# Substitutions in a minibinder against a ChrR-like cupin

The target is a bacterial ChrR-like cupin domain-containing protein, and the binder is a helical miniprotein of 79 residues.

Target sequence: MSWHKISYNGETGQGSYILKMEPGAKSLPHKHISYEEFLMLDGELIDPDNKVFKKGDFITFEPGSSHSSYTKTGCLLLVFQRARNEPLEK

Starting binder sequence: QSYVYILELIREIVEEMDQYPTEKFSRVFLIIREALRAFKKFAENNNLPEFKERVEKVEKLLEKQGEKLKKRLEEEKNQ

Structure prediction before any mutation:
Amino acid sequence: MSWHKISYNGETGQGSYILKMEPGAKSLPHKHISYEEFLMLDGELIDPDNKVFKKGDFITFEPGSSHSSYTKTGCLLLVFQRARNEPLEK
Amino acid sequence: QSYVYILELIREIVEEMDQYPTEKFSRVFLIIREALRAFKKFAENNNLPEFKERVEKVEKLLEKQGEKLKKRLEEEKNQ
Repeated sequence: MSWHKISYNGETGQGSYILKMEPGAKSLPHKHISYEEFLMLDGELIDPDNKVFKKGDFITFEPGSSHSSYTKTGCLLLVFQRARNEPLEK
Repeated sequence: QSYVYILELIREIVEEMDQYPTEKFSRVFLIIREALRAFKKFAENNNLPEFKERVEKVEKLLEKQGEKLKKRLEEEKNQ
């Protein structure tokens, strides 16, 4: 599992990045404890309820959720990590 | 995986997003808009003018989708 930082604001903790999961990989659900939004770019992600997310699907994980999502094929995600409501430029 | 390849995957979603239900269309529009803003800033900070031009082309496609979304939201309000 690897990722590429696109943007990150160290003062707010808000960031976006590309997450790549290798075939057979499992996510680490407590890697981020805030709200996280994922847009599937490629491949498939399977959650514990056996729901399959594919290209174009949008996923929201709430703070404190503990999931172990996995991929058989590998996948590529666009991830937005939400920070506290603390805008620096508003 | 290169940034150009990732941008192409985003472009493909932009081309098809108006086929989504309105709520999904709205949510995906916002997340893609933020991603393109981040890619453009990345290109500027790293002096990648060719990549910036590619991002701007996808931004134009997203703007067209934004007009479709605005029209759909107005139509659903009037129904």

The site lies mostly on the target's β-strands, which present the hydrophobic residues Ile18, Leu39, Leu41, Phe58, Leu76, Leu78 and Phe80 alongside polar ones such as His4, Ser16, Glu37, Asp42 and Asp57. Target loops contribute Ile6, Ser7, Lys55 and Arg82.

All structures and binding outcomes here are computed, and none is measured. Each mutant is made from the running best and compared with it.

## Mutant 1: Y3H + Y5P

Y3H + Y5P, in the binder's first helix, is computed to be unfavorable. Neither the starting design nor the mutant can be placed reliably on the target, so contacts cannot explain the loss. Proline tends to disrupt helices, but its effect is not separated from that of the histidine. The starting design remains the running best.

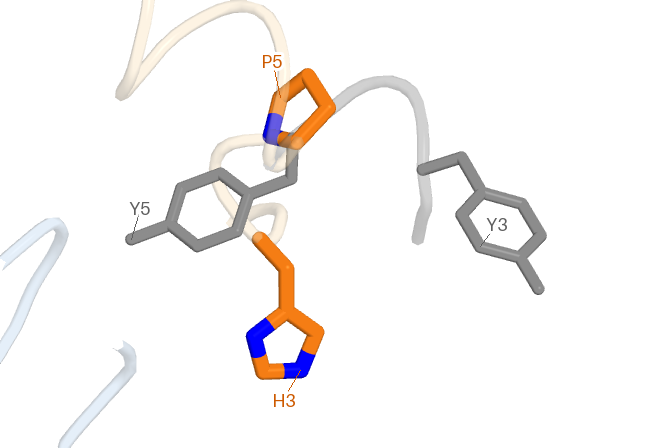
Y3H + Y5P is shown with the old binder laid onto the new pose, old side chains gray and new ones orange; target residues, blue in close-ups, are too distant to be drawn here. Dashes in these pictures mark polar contacts in a single prediction; the text counts only contacts that most of the models share.

## Mutant 2: A38G

A38G, in the second helix, gives a large predicted gain. The binder now has a defined pose, in which its Gly38 just grazes target Ile6 and Ser7. Removing the methyl group may let the helix approach this target loop more closely, although there is no trustworthy earlier pose for comparison. This mutant becomes the running best.

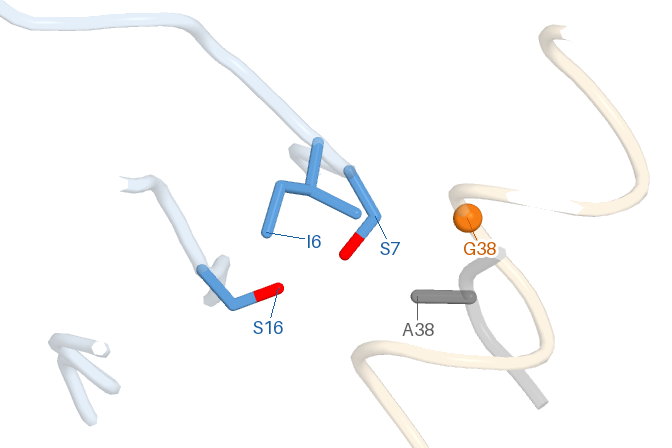
A38G is shown with target Ile6, Ser7 and Ser16.

## Mutant 3: V28Q

V28Q, in the second helix, leaves predicted binding about the same. Binder Val28 rests against target Leu39 and Phe58. Glutamine keeps the Phe58 contact and trades Leu39 for a hydrogen bond to the backbone of target Gly56.

Nearby, binder Ile31 picks up target Leu39, binder Leu9 meets target Asp42, and binder Lys24 exchanges its contact with target Phe58 for a salt bridge to Asp57. These changes plausibly offset one another, and valine stays.

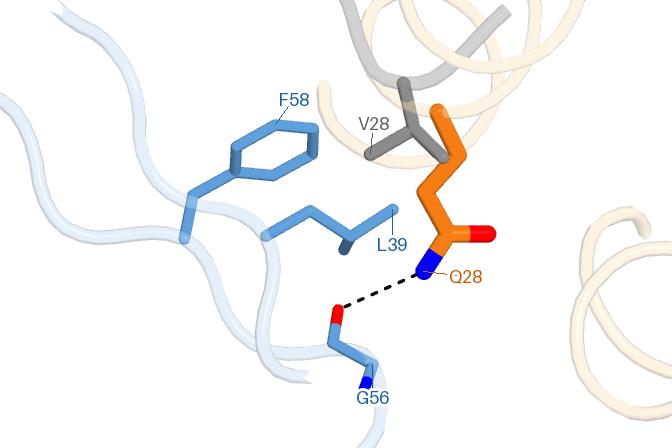
V28Q is shown with target Leu39, Gly56 and Phe58.

## Mutant 4: I31V

The second-helix substitution I31V is computed to be favorable. Binder Ile31 contacts target Glu37, Leu78 and Phe80, whereas valine sits against Phe58, Leu78 and Phe80. With one carbon fewer, the side chain exchanges a charged neighbor for an aromatic one, which suggests a better fit to this hydrophobic patch. I31V is carried forward.

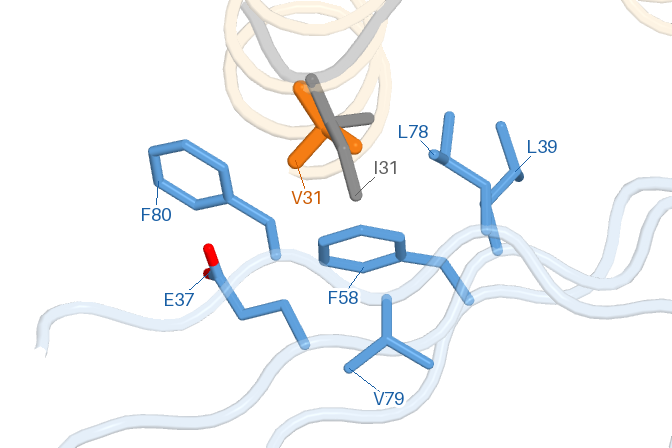
I31V is shown among target Glu37, Leu39, Phe58, Leu78 and Phe80.

## Mutant 5: V31W

At the same position, V31W brings a large predicted loss. Tryptophan retains target Phe58 and Phe80, reaches Arg82 and hydrogen-bonds to Glu37, but gives up valine's contact with Leu78. Binder Glu34 also loses target Phe80, binder Glu12 replaces Ile13 against target Lys55, and binder Tyr5 gains target Leu76.

The indole is probably too bulky to sit where valine does, and a new hydrogen bond does not appear to compensate. The running best keeps Val31.

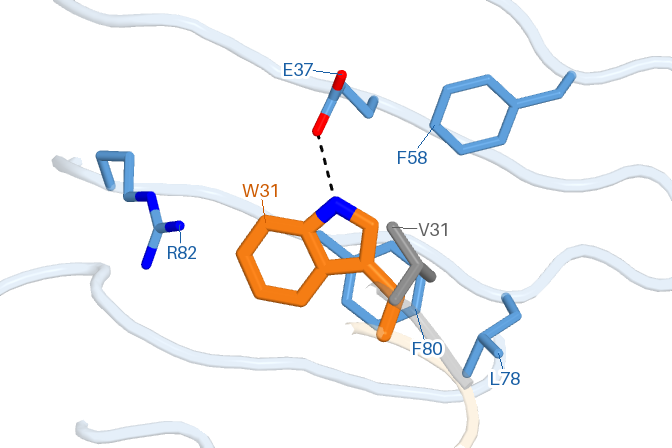
V31W is shown with target Glu37, Phe58, Leu78, Phe80 and Arg82.

## Mutant 6: I32N

I32N, one residue along the helix, is computed to be strongly unfavorable. Binder Ile32 lies against target Leu39, while asparagine only brushes Leu39 and Leu78. Other contacts disappear too: binder Ile13 with target Lys55, binder Phe39 with target Ile6, and the hydrogen bond from binder Tyr20 to the target Gly56 backbone.

An amide is a poor partner for leucine, and the scattered losses suggest that the binder's seating shifts. Isoleucine is retained.

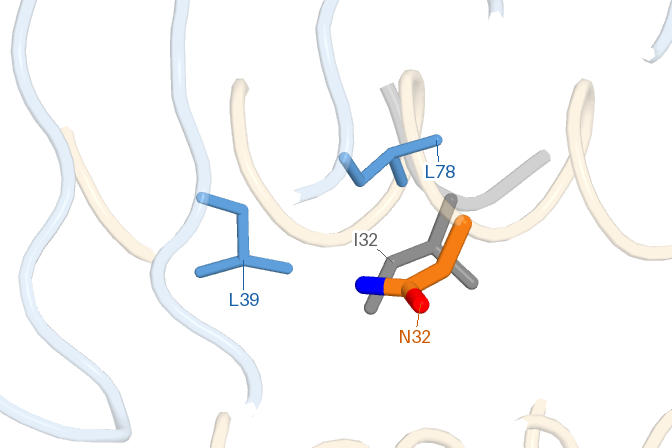
I32N is shown with target Leu39 and Leu78.

## Mutant 7: I6W + I13E

A large predicted loss follows I6W + I13E in the first helix. In the running best, binder Ile6 contacts target Ile18, and binder Ile13 nestles among target Leu39, Leu41, Lys55 and Gly56. The mutant has no dependable placement on the target. Added bulk at position 6, a charge beside leucines at position 13, or both could be responsible. Neither substitution is kept.

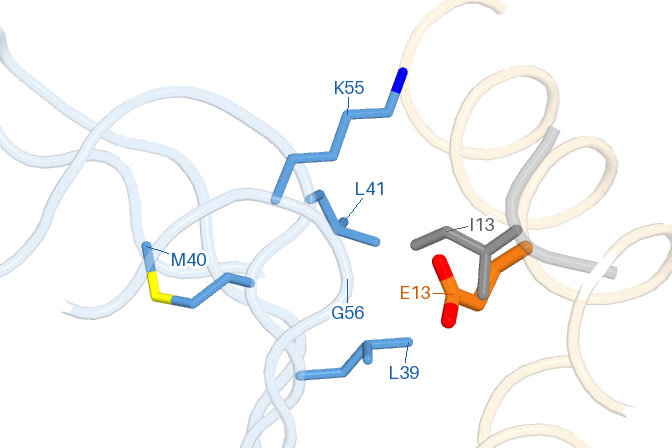
I13E is shown with target Leu39, Met40, Leu41, Lys55 and Gly56.

## Mutant 8: K24R

K24R, in the second helix, is computed to be roughly neutral. Both side chains hydrogen-bond to the target Gly56 backbone and lie along target Phe58. Arginine adds a salt bridge with target Asp57, but the cost of stripping water from the charges may cancel its benefit. Binder Lys24 stays.

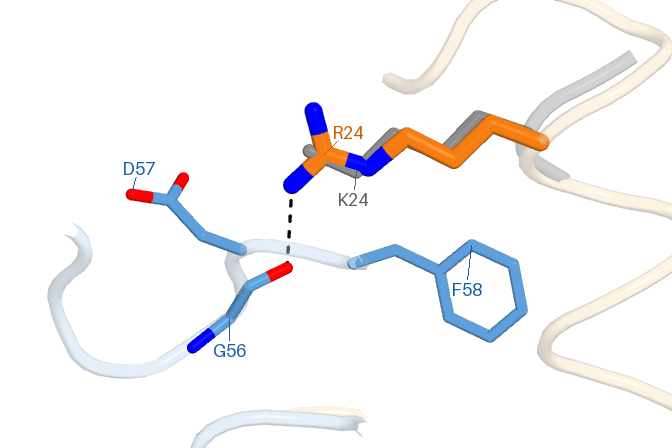
K24R is shown with target Gly56, Asp57 and Phe58.

## Mutant 9: E34N

Predicted binding hardly changes with E34N in the second helix. Binder Glu34 hydrogen-bonds to target Ser7 and leans on Ser7 and Phe80. The shorter asparagine keeps the Phe80 contact and hydrogen-bonds to both target Ser7 and Ser16. The extra bond brings no evident advantage, and the running best is unchanged.

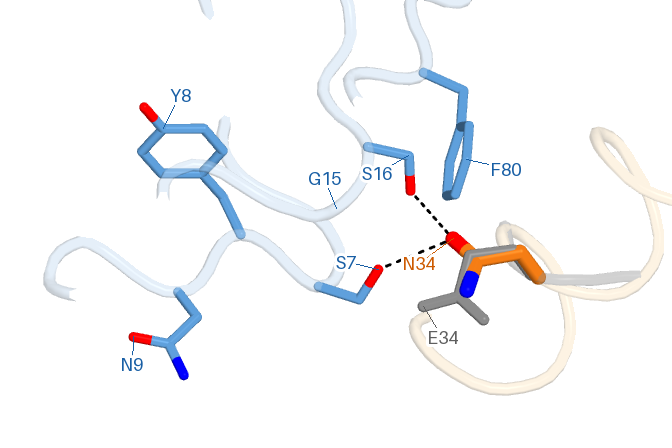
E34N is shown with target residues including Ser7, Ser16 and Phe80.

## Mutant 10: Y3N + E34D

Y3N + E34D, which alters the first and second helices, yields a predicted gain. Binder Tyr3 scarcely reaches target His4, whereas Asn3 forms a hydrogen bond with it. Binder Asp34 keeps glutamate's bond to target Ser7 and its contact with Phe80, and adds a bond to Ser16.

Asparagine at position 34 makes the same contacts without a gain, so reaching the second serine is not a sufficient explanation. The benefit may come from binder Asn3, from a charged acceptor for the serine hydroxyls, or from both. The two substitutions enter the running best together.

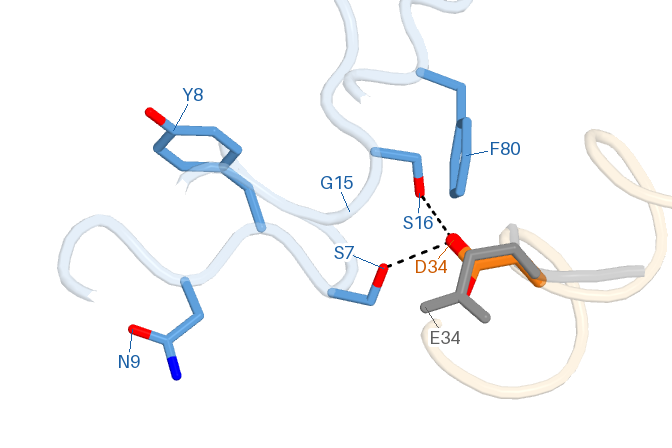
E34D is shown with target residues including Ser7, Ser16 and Phe80.

## Mutant 11: I32S

I32S, in the second helix, produces a large predicted loss. Serine makes only glancing contact with target Leu39, which isoleucine covers, and binder Glu12 replaces Ile13 against target Lys55. Together with I32N, this suggests that the position needs a hydrophobic side chain long enough to meet the leucine. Binder Ile32 remains.

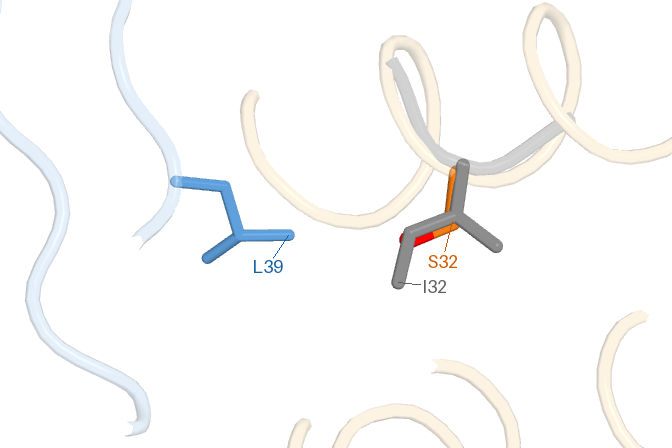
I32S is shown beside target Leu39.

## Mutant 12: Y20F

Y20F, in a binder loop, makes little difference to predicted binding. Removing the hydroxyl eliminates a hydrogen bond to the target Gly56 backbone and leaves the ring in marginal contact with that residue. The bond therefore seems to contribute little. The running best keeps tyrosine.

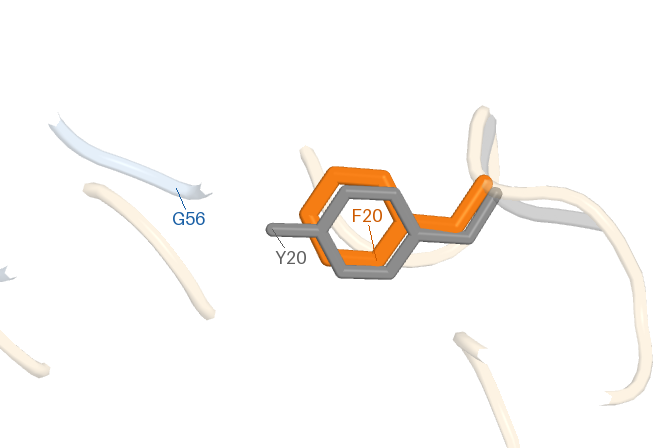
Y20F is shown beside target Gly56.

## Mutant 13: F42I

F42I, farther along the second helix, is computed to be favorable. Binder Phe42 has no persistent contact with the target, but isoleucine settles against target Ile6. The branched aliphatic side chain apparently suits this spot better than a flat ring and extends the hydrophobic interface. F42I joins the running best.

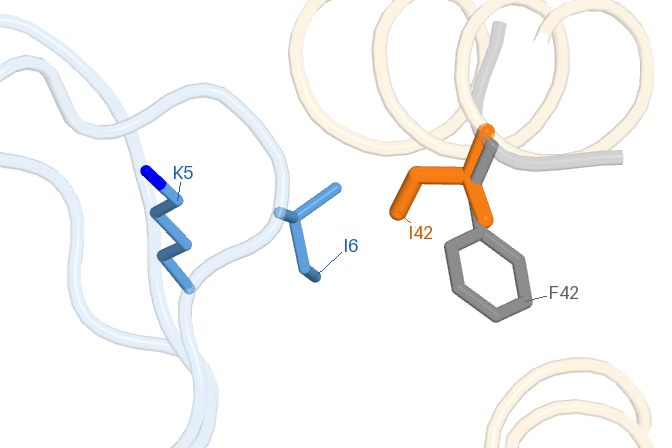
F42I is shown with target Lys5 and Ile6.

## Mutant 14: Y5F

In the first helix, Y5F is computed to be about neutral. Binder Tyr5 hydrogen-bonds to target Asp42 and rests on target Leu76, while phenylalanine preserves only the leucine contact. The hydroxyl appears dispensable, perhaps because water can satisfy the aspartate equally well. The substitution is not adopted.

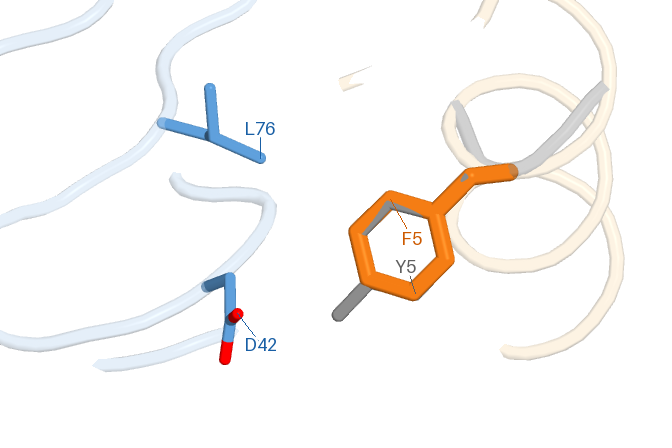
Y5F is shown with target Asp42 and Leu76.

## Mutant 15: I6M + V28L

I6M + V28L, spanning the first and second helices, results in a predicted loss. Binder Met6 keeps isoleucine's contact with target Ile18 and adds His4. Binder Leu28 meets target Leu39 and Phe58, as valine does.

Elsewhere, binder Ile13 loses target Lys55 and binder Lys24 loses target Phe58, although binder Arg27 is no longer close to the like charge of target Arg82. The longer side chains may displace their neighbors, but neither can be blamed alone. Both are discarded.

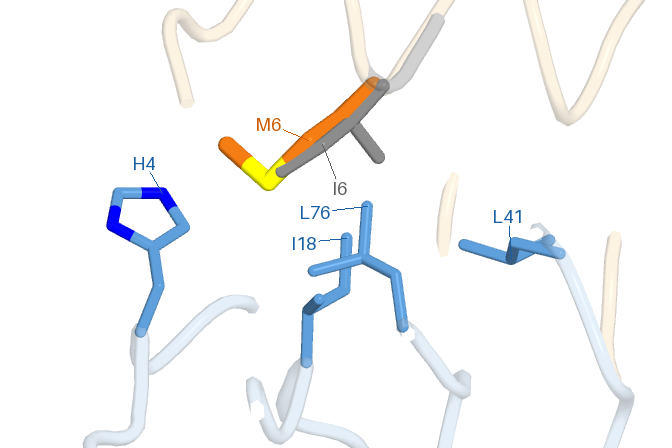
I6M is shown with target His4, Ile18, Leu41 and Leu76.

## Mutant 16: Y5E

With Y5E in the first helix, predicted binding is essentially unchanged. Glutamate loses tyrosine's contacts with target Asp42 and Leu76 and forms no lasting replacement. The ring, like the hydroxyl, thus seems to matter little. Binder Tyr5 stays in the running best.

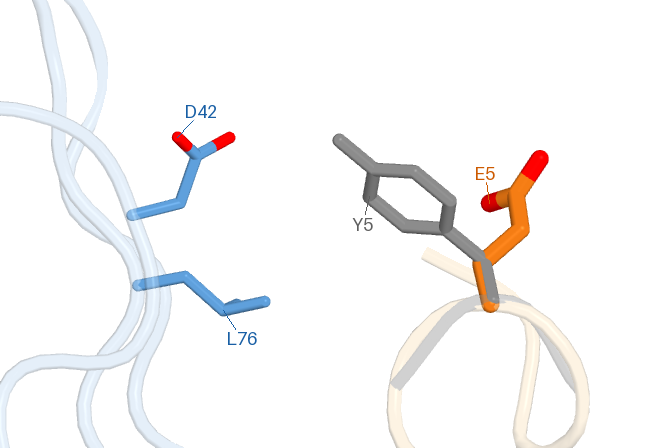
Y5E is shown with target Asp42 and Leu76.

## Mutant 17: Q1K + R27N

Q1K + R27N, at the amino terminus and in the second helix, is computed to be unfavorable. Binder Gln1 touches target Leu76, whereas lysine finds no stable partner. Binder Asn27 keeps arginine's contact with target Phe58 and avoids its charge repulsion with Arg82, but loses the salt bridge to target Glu37. That loss may outweigh the relief, though the terminal substitution could also contribute. Neither is carried forward.

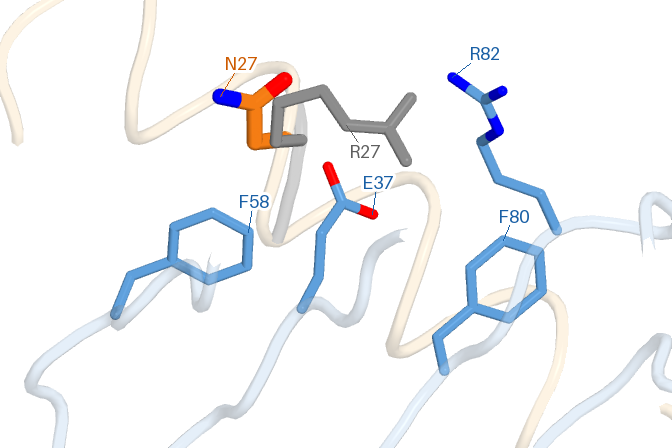
R27N is shown with target Glu37, Phe58, Phe80 and Arg82.

## The final design and what the predictions favor

The best design overall carries Y3N + I31V + E34D + A38G + F42I. It shows a large predicted gain over the start and has a confidently modelled interface.

Final binder sequence: QSNVYILELIREIVEEMDQYPTEKFSRVFLVIRDALRGFKKIAENNNLPEFKERVEKVEKLLEKQGEKLKKRLEEEKNQ

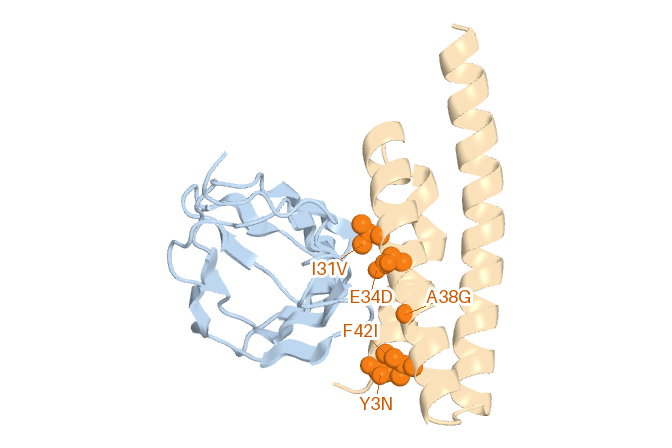
The final complex is shown with the target pale blue, the binder pale orange and the side chains that differ from the start as orange spheres.

The predictions favor a closely fitting hydrophobic face on the binder's second helix. A compact valine at position 31 suits target Phe58, Leu78 and Phe80, and isoleucine at 32 covers target Leu39. Near target Ile6, glycine is preferred to alanine at binder position 38, and isoleucine to phenylalanine at 42. In the first helix, binder Ile6 meets target Ile18 and binder Ile13 meets target Leu39 and Leu41, although their importance is inferred only from double mutants.

Around this core, short polar side chains are favored as a pair: binder Asn3 toward target His4, and binder Asp34 toward target Ser7 and Ser16. The salt bridge from binder Arg27 to target Glu37 may be worth preserving. Binder positions 5, 20 and 24 tolerate the substitutions tried, and position 28 accepts glutamine.

The predictions argue against a bulky ring at binder position 31, a small polar residue at 32, and the combination of bulk at 6 with negative charge at 13. They give little reason to sacrifice hydrophobic fit for an extra hydrogen bond or salt bridge.